Researcher: The target is a class I SAM-dependent methyltransferase, or possibly one domain of it: MSQSQKNSAAPNEKLSFLESLARDVALVLKSLGGSAHQNVVIDCVAAMKRNRGEPVAPDLRNAVVEAFERYSQWFTRPFGEGSMRWALIAEPG

The starting binder is a nanobody: QLQLVESGGGLVQAGGSMRLSCAASRNIRFDVVGWHRQAPGKQRELVAKILLSIPYYADSVKGRFTISRDNTKNTVYLQMNSLKVEDTAVYYCAAEDVPTKQTYWGQGTQVTVSS

The two are predicted to dock like this:
């Protein structure tokens, strides 16, 4: 059976933005040894954006926390609720 | 206080290769460390920099230059291949402390590419 939309994606632009950020967060976490306080991750992601010539939006902190929370297949809080420390549990493909 | 010492510059023929080193007086694991260059009569321009393990390159050197680091030696390297006469410049090492954005500069090393 042919699928006329086999290679189609859901709304790409919103998923692409949040997924792109989550991929940056994962790369930073991996480079930091697999876990870190979210403030360190936020600072490094901001530096990544500056290095790429991208603006650093005032809401970057909230966006990074959202990426951590929404991509729970990649990230966890190893010390539970209330902790600001995050760990990488699987790498993005 | 952070001190940066560049080495490895000199004279090389076009098409040749050269490696620059930048030795830091302290751990630079959390610094953005990289290379800028200034040719006579021109403004200093970014060549390459590295954050953790993530490199960034100017378009003019992409594919020819490779930046890397050795954290056990507090040293960052710039491998320059397929050198062109227009790569002739003084190359400066720079390190930016990520939380404070304070930038430290080395004194530079001359790279001269002859045709």
């Amino acid at each position: 059976m042919s699928q006329s939309q086999k290679n189609s994606a859901a709304p790409n632009e919103k998923l692409s933005f949040l997924e792109s950020l989550a991929r940056d967060v994962a790369l930073v976490l991996k480079s930091l040894g697999g876990s870190a306080h979210q403030n360190v991750v936020i600072d490094c992601v901001a530096a990544m954006k500056r290095n790429r010539g991208e603006p650093v939006a005032p809401d970057l902190r909230n966006a990074v926390v959202e990426a951590f929370e929404r991509y729970s297949q990649w990230f966890t809080r190893p010390f539970g609720e209330g902790s600001m420390r995050w760990a990488l549990i699987a790498e993005p493909g | 206080q952070l001190q940066l010492v560049e080495s490895g510059g000199g004279l090389v023929q076009a098409g040749g290769s050269m490696r620059l080193s930048c030795a830091a007086s302290r751990n630079i694991r959390f610094d953005v460390v990289g290379w800028h260059r200034q040719a006579p009569g021109k403004q200093r321009e970014l060549v390459a920099k590295i954050l953790l393990s993530i490199p960034y390159y100017a378009d003019s050197v992409k594919g020819r230059f490779t930046i890397s680091r050795d954290n056990t030696k507090n040293t960052v390297y710039l491998q320059m291949n397929s050198l062109k006469v227009e790569d002739t410049a003084v190359y400066y090492c720079a390190a930016e402390d990520v939380p404070t954005k304070q930038t430290y500069w080395g004194q530079g090393t001359q790279v001269t590419v002859s045709s």

Where do they meet?

Modeller: At a mostly helical site that includes target L27, V28, S31 and L32, along with a stretch from V40 to R52. The binder's CDR2 lays L51 on target A47 and M48, L52 on S31 and L32, I54 on L27 and M48, and Y56 on N51 and R52. Binder K49 and S53 hydrogen-bond to target N51 and S31, respectively. In CDR1, F30 touches target L32. In CDR3, V98 rests on target D43 and A47, E96 forms a salt bridge with target R50, and K101 lies against that same arginine.

Numbering runs sequentially along each chain, not by an antibody scheme. All the structures and outcomes here are computed, and none is measured.

Researcher: Call the best design at any point the parent sequence. What does Y56T do to it?

Modeller: It is predicted to impair binding. The tyrosine lies against target N51 and R52, whereas the threonine variant has no reliable placement on the target. A short, branched side chain probably cannot cover the surface that the ring does.

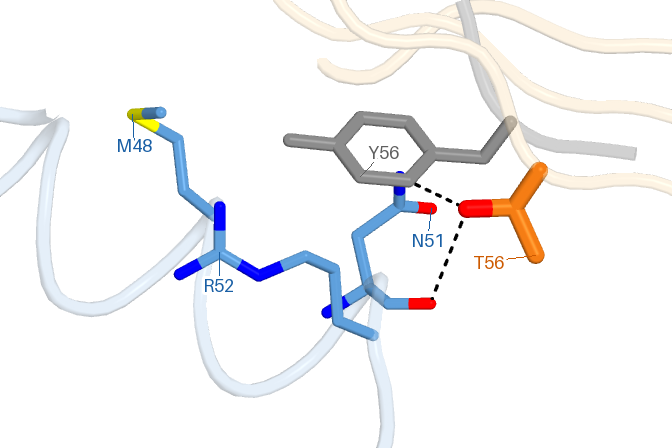
Y56T near target M48, N51 and R52, with the old side chain in gray, the new one in orange and target residues in blue. In every panel, a dashed line is a polar contact in that particular model; a bond that most other predictions lack is treated as absent in the text.

Researcher: And Y56R?

Modeller: This variant underperforms in silico, and its binding geometry is uncertain too. Arginine has ample length, but it gives up the ring and could bring positive charge close to target R52.

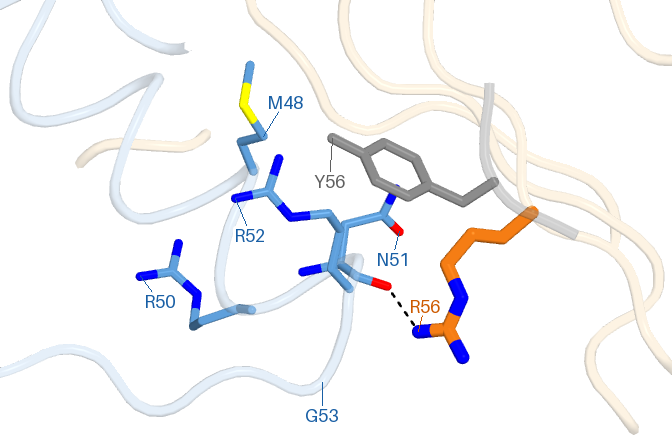
Y56R with target M48, R50, N51 and R52.

Researcher: What about K101R, in CDR3?

Modeller: Computed binding goes up sharply, and this variant becomes the parent sequence. Both lysine and arginine lie against target R50 despite sharing its positive charge, so the contacts alone don't explain the gain. One possibility is that the flat guanidinium groups of two arginines can stack in a way that lysine's amine cannot.

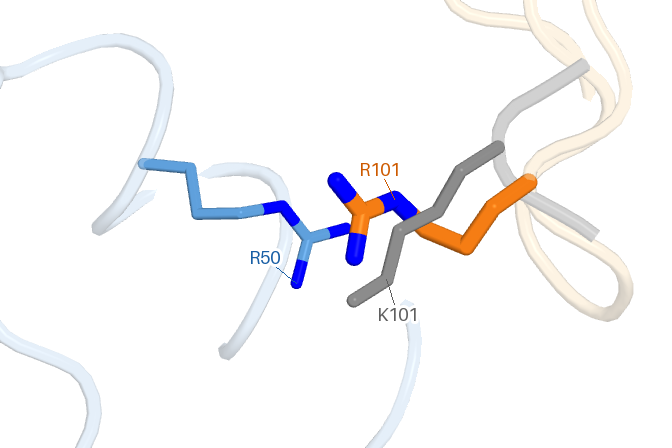
K101R beside target R50.

Researcher: How does L52H fare in CDR2?

Modeller: It is predicted to be strongly deleterious. Leucine sits against target S31 and L32, and with histidine no dependable complex emerges. The polar imidazole may be a poor match for this largely nonpolar patch.

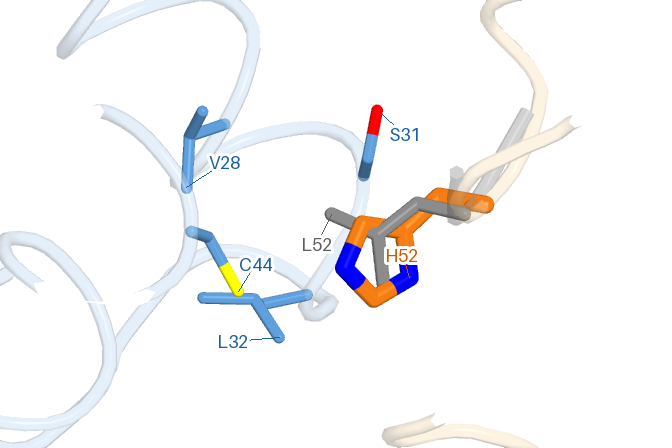
L52H, overlaid on the parent's pose, with target V28, S31, L32 and C44.

Researcher: And F30L, in CDR1?

Modeller: That swap is predicted to improve binding, so it joins K101R in the parent sequence. Before the swap, phenylalanine touches target V40 as well as L32. Leucine keeps only V40, while binder I54 picks up a contact with target M48 that the preceding parent lacks. A smaller hydrophobic residue may let the neighbouring loops settle more comfortably.

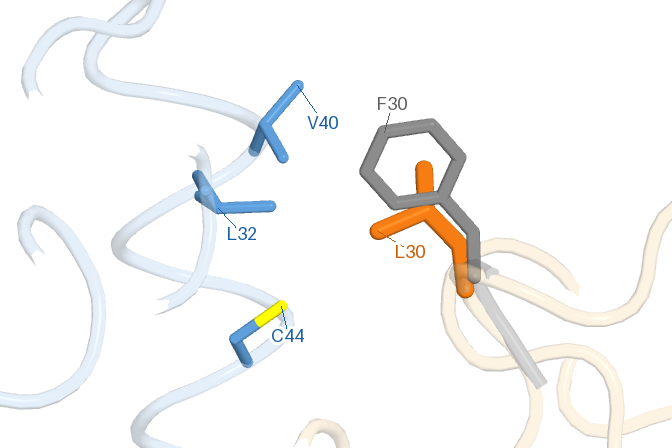
F30L with target L32, V40 and C44.

Researcher: What happens with S53I in CDR2?

Modeller: Computed binding goes down. Serine hydrogen-bonds to target S31, while isoleucine can only lean on it. Binder L30, L52 and V98 also lose their respective contacts with target V40, V28 and C44, which suggests that the extra bulk shifts the wider interface.

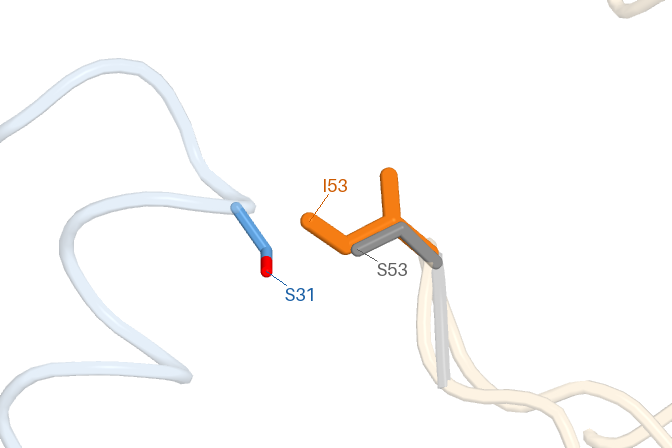
S53I next to target S31.

Researcher: How about L51Y, in the same loop?

Modeller: It underperforms badly in silico. Tyrosine keeps leucine's contacts with target A47 and M48 and adds C44 and N51, but its surroundings rearrange. Target N51 loses its hydrogen bond with binder K49 and its contact with binder Y56, gaining a backbone hydrogen bond with binder I54. Binder L30 moves from target V40 to L32. The ring seems to touch more of the target at its neighbours' expense.

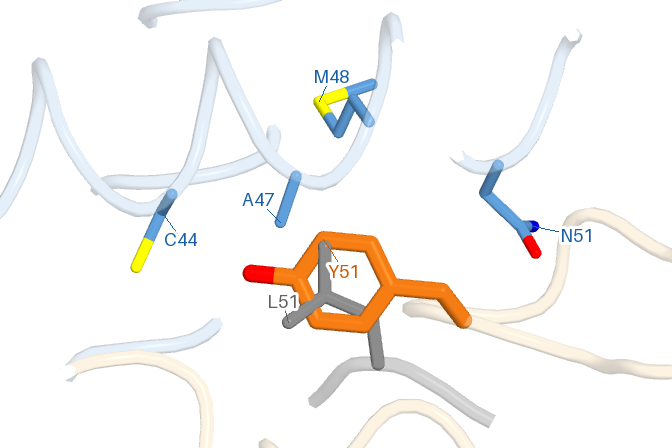
L51Y among target C44, A47, M48 and N51.

Researcher: What does Y56F do?

Modeller: It is predicted to be neutral, and the parent sequence keeps tyrosine. Phenylalanine only grazes target N51, where tyrosine rests on both N51 and R52. Binder L51 gains target C44, and binder L52 loses target V28. Set beside the threonine and arginine variants, this suggests that the aromatic ring matters more than its hydroxyl.

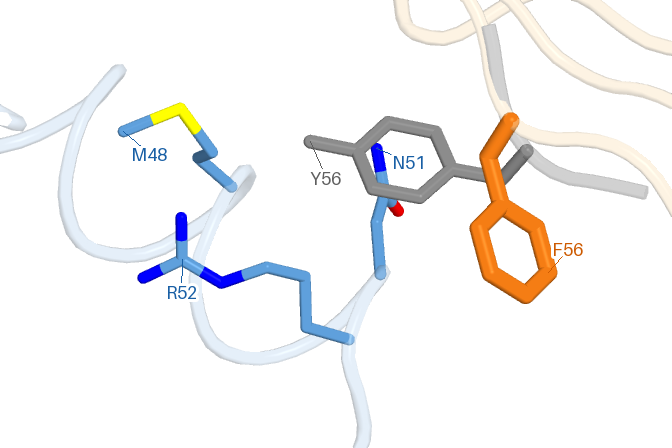
Y56F with target M48, N51 and R52.

Researcher: And L51S?

Modeller: This swap is predicted to diminish binding greatly. Serine makes a hydrogen bond to target N51 but gives up the packing on A47 and M48. Binder I54 also comes off target M48, and binder V98 off target C44. The polar bond apparently cannot repay the loss of hydrophobic contact.

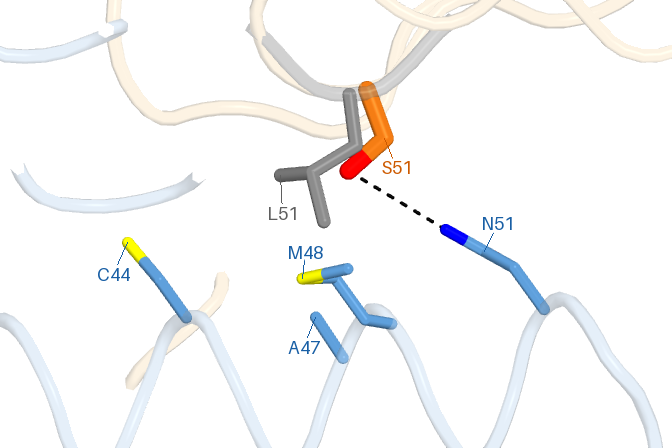
L51S with target C44, A47, M48 and N51.

Researcher: In CDR1, what comes of R29H?

Modeller: The variant underperforms the parent sequence in silico. There, arginine hydrogen-bonds to the backbone of target L32. Histidine merely brushes target S31 and L32, and binder V98 loses target C44. The shorter, mostly uncharged side chain may lack the reach or charge that suits this spot.

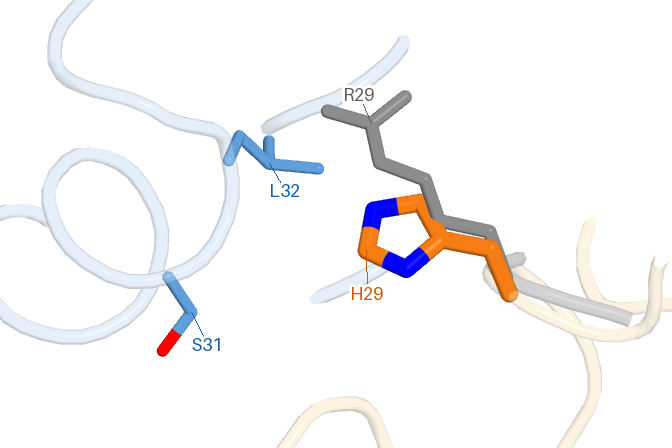
R29H near target S31 and L32.

Researcher: And R29K?

Modeller: Computed binding is essentially unchanged, and arginine stays. Lysine also forfeits the backbone hydrogen bond, hardly reaching target L32, and binder V98 again loses target C44. Those losses alone therefore can't explain the histidine result. A long, positively charged side chain may be what counts.

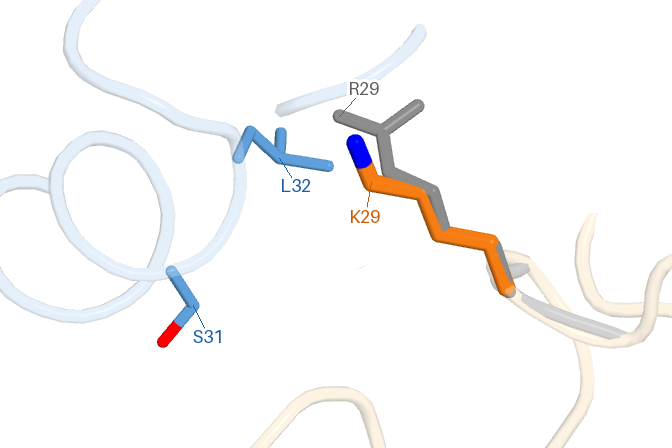
R29K near target S31 and L32.

Researcher: What is the prediction for L52S?

Modeller: It is predicted to be deleterious. In the current parent, leucine lies on target V28 and S31. Serine trades that for a hydrogen bond to the S31 backbone. Binder I54 gains target S31 but loses M48, and binder V98 parts from target C44. Serine probably leaves the nonpolar surface around V28 poorly covered.

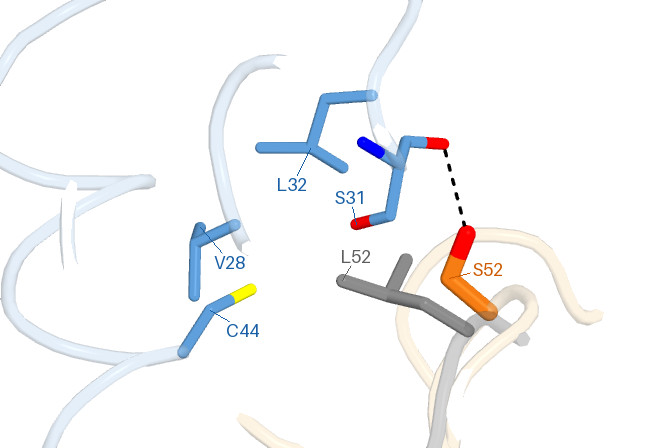
L52S with target V28, S31, L32 and C44.

Researcher: How does L51I compare?

Modeller: Computed binding goes down steeply, and the variant cannot be placed on the target with any certainty. Isoleucine matches leucine in size and greasiness but branches closer to the backbone. The fit against target A47 and M48 thus appears to depend on shape, though there are no trustworthy new contacts to confirm it.

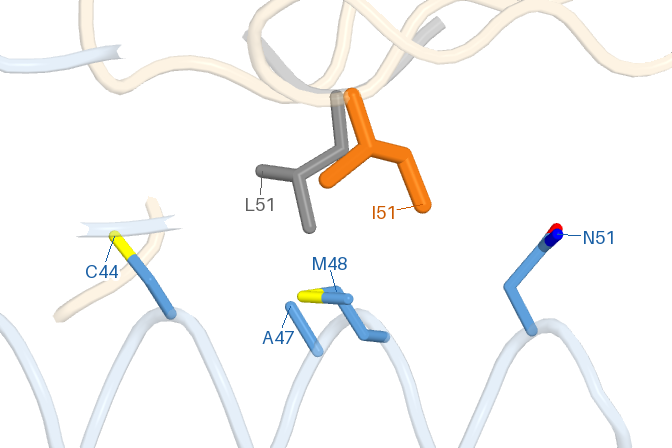
L51I with target C44, A47, M48 and N51.

Researcher: What about V32Y in the binder's CDR1?

Modeller: It is predicted to impair binding severely. Valine just skims target A47 and N51, while tyrosine presses on both and hydrogen-bonds to N51. Meanwhile binder K49 loses its own bond to N51, and binder L51 leaves target A47 and M48 for C44. The ring seems to crowd out residues that already serve this surface well.

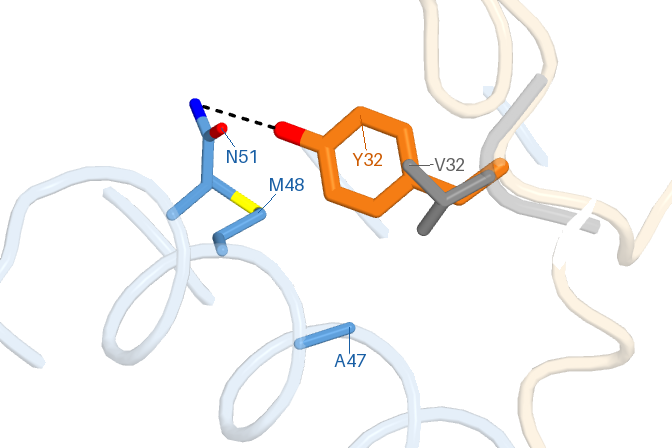
Binder V32Y with target A47, M48 and N51.

Researcher: And L30K?

Modeller: That one is predicted to diminish binding. Leucine rests on target V40, whereas lysine lies on target L32, and binder V98 loses target C44. Lysine's carbon chain can pack, but its charged tip is probably less suited to these nonpolar neighbours.

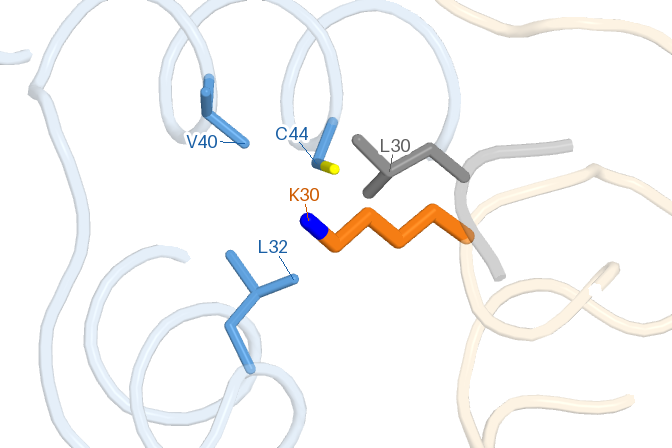
L30K with target L32, V40 and C44.

Researcher: What does L52K do?

Modeller: It underperforms by a wide margin in silico. Leucine's contacts with target V28 and S31 give way to a complex too uncertain to interpret. The cost of burying a charge beside V28 is a plausible cause.

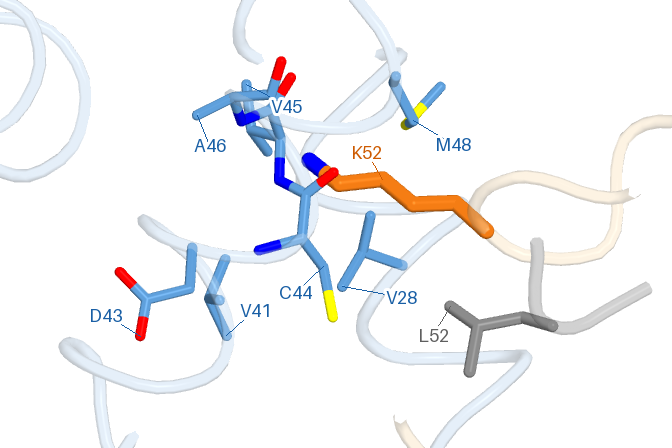
L52K, overlaid on the parent's pose, with target residues including V28, C44 and M48.

Researcher: How does L51E fare?

Modeller: It is predicted to be highly deleterious, with no well-defined bound arrangement. In leucine's place, a carboxylate would have to shed water against target A47 and M48, whose side chains presumably offer little in return.

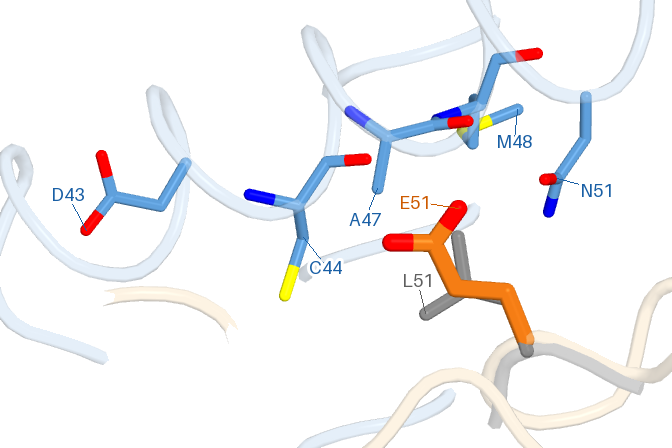
L51E, overlaid on the parent's pose, with target D43, C44, A47, M48 and N51.

Researcher: And L52F?

Modeller: This variant outperforms the parent sequence in silico and replaces it. Phenylalanine keeps leucine's contacts with target V28 and S31 and extends to L32 and C44. Binder I54 loses target M48, and binder E96 loses its salt bridge with target R50. A broad nonpolar ring spanning both helical stretches seems to outweigh those losses.

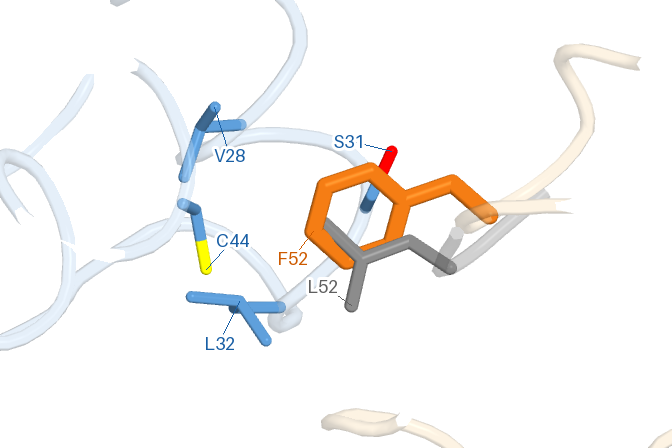
L52F with target V28, S31, L32 and C44.

Researcher: Which design ranks highest overall?

Modeller: The one carrying F30L, L52F and K101R. It far outperforms the start in silico, and its interface is modelled with confidence. Its sequence is: QLQLVESGGGLVQAGGSMRLSCAASRNIRLDVVGWHRQAPGKQRELVAKILFSIPYYADSVKGRFTISRDNTKNTVYLQMNSLKVEDTAVYYCAAEDVPTRQTYWGQGTQVTVSS

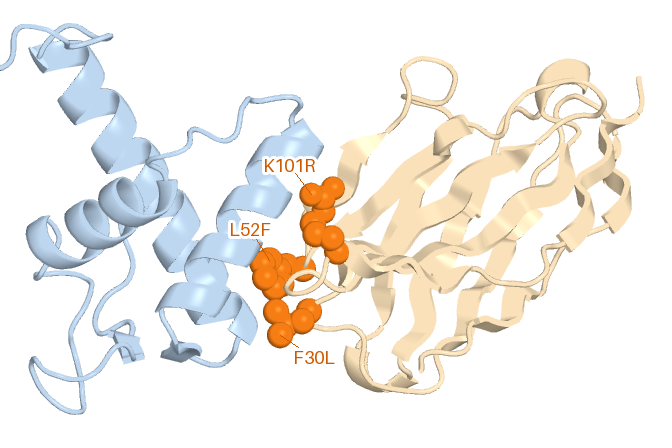
The whole final complex, with the target in pale blue, the binder in pale orange and the side chains changed by F30L, L52F and K101R as orange spheres.

Researcher: So what does this target want from a binder?

Modeller: The predictions favor a closely fitted hydrophobic centre in CDR2. Binder position 51 wants leucine against target A47 and M48, and tyrosine, serine, glutamate and even isoleucine all do far worse. Position 52 has room for more: phenylalanine does best across target V28, S31, L32 and C44, while polar or charged residues are disfavored.

Around that centre, they favor leucine at binder position 30, which touches target L32 and V40 in the final complex, and arginine over lysine at 101, against target R50. They also prefer an aromatic ring at 56, a long positive side chain at 29, and serine over isoleucine at 53.

They argue against exchanging hydrophobic packing for a lone hydrogen bond, and against bulk at binder positions 32 or 51 that disturbs the bond between binder K49 and target N51. A swap has to be judged by what it does to its neighbours as well as by what it touches.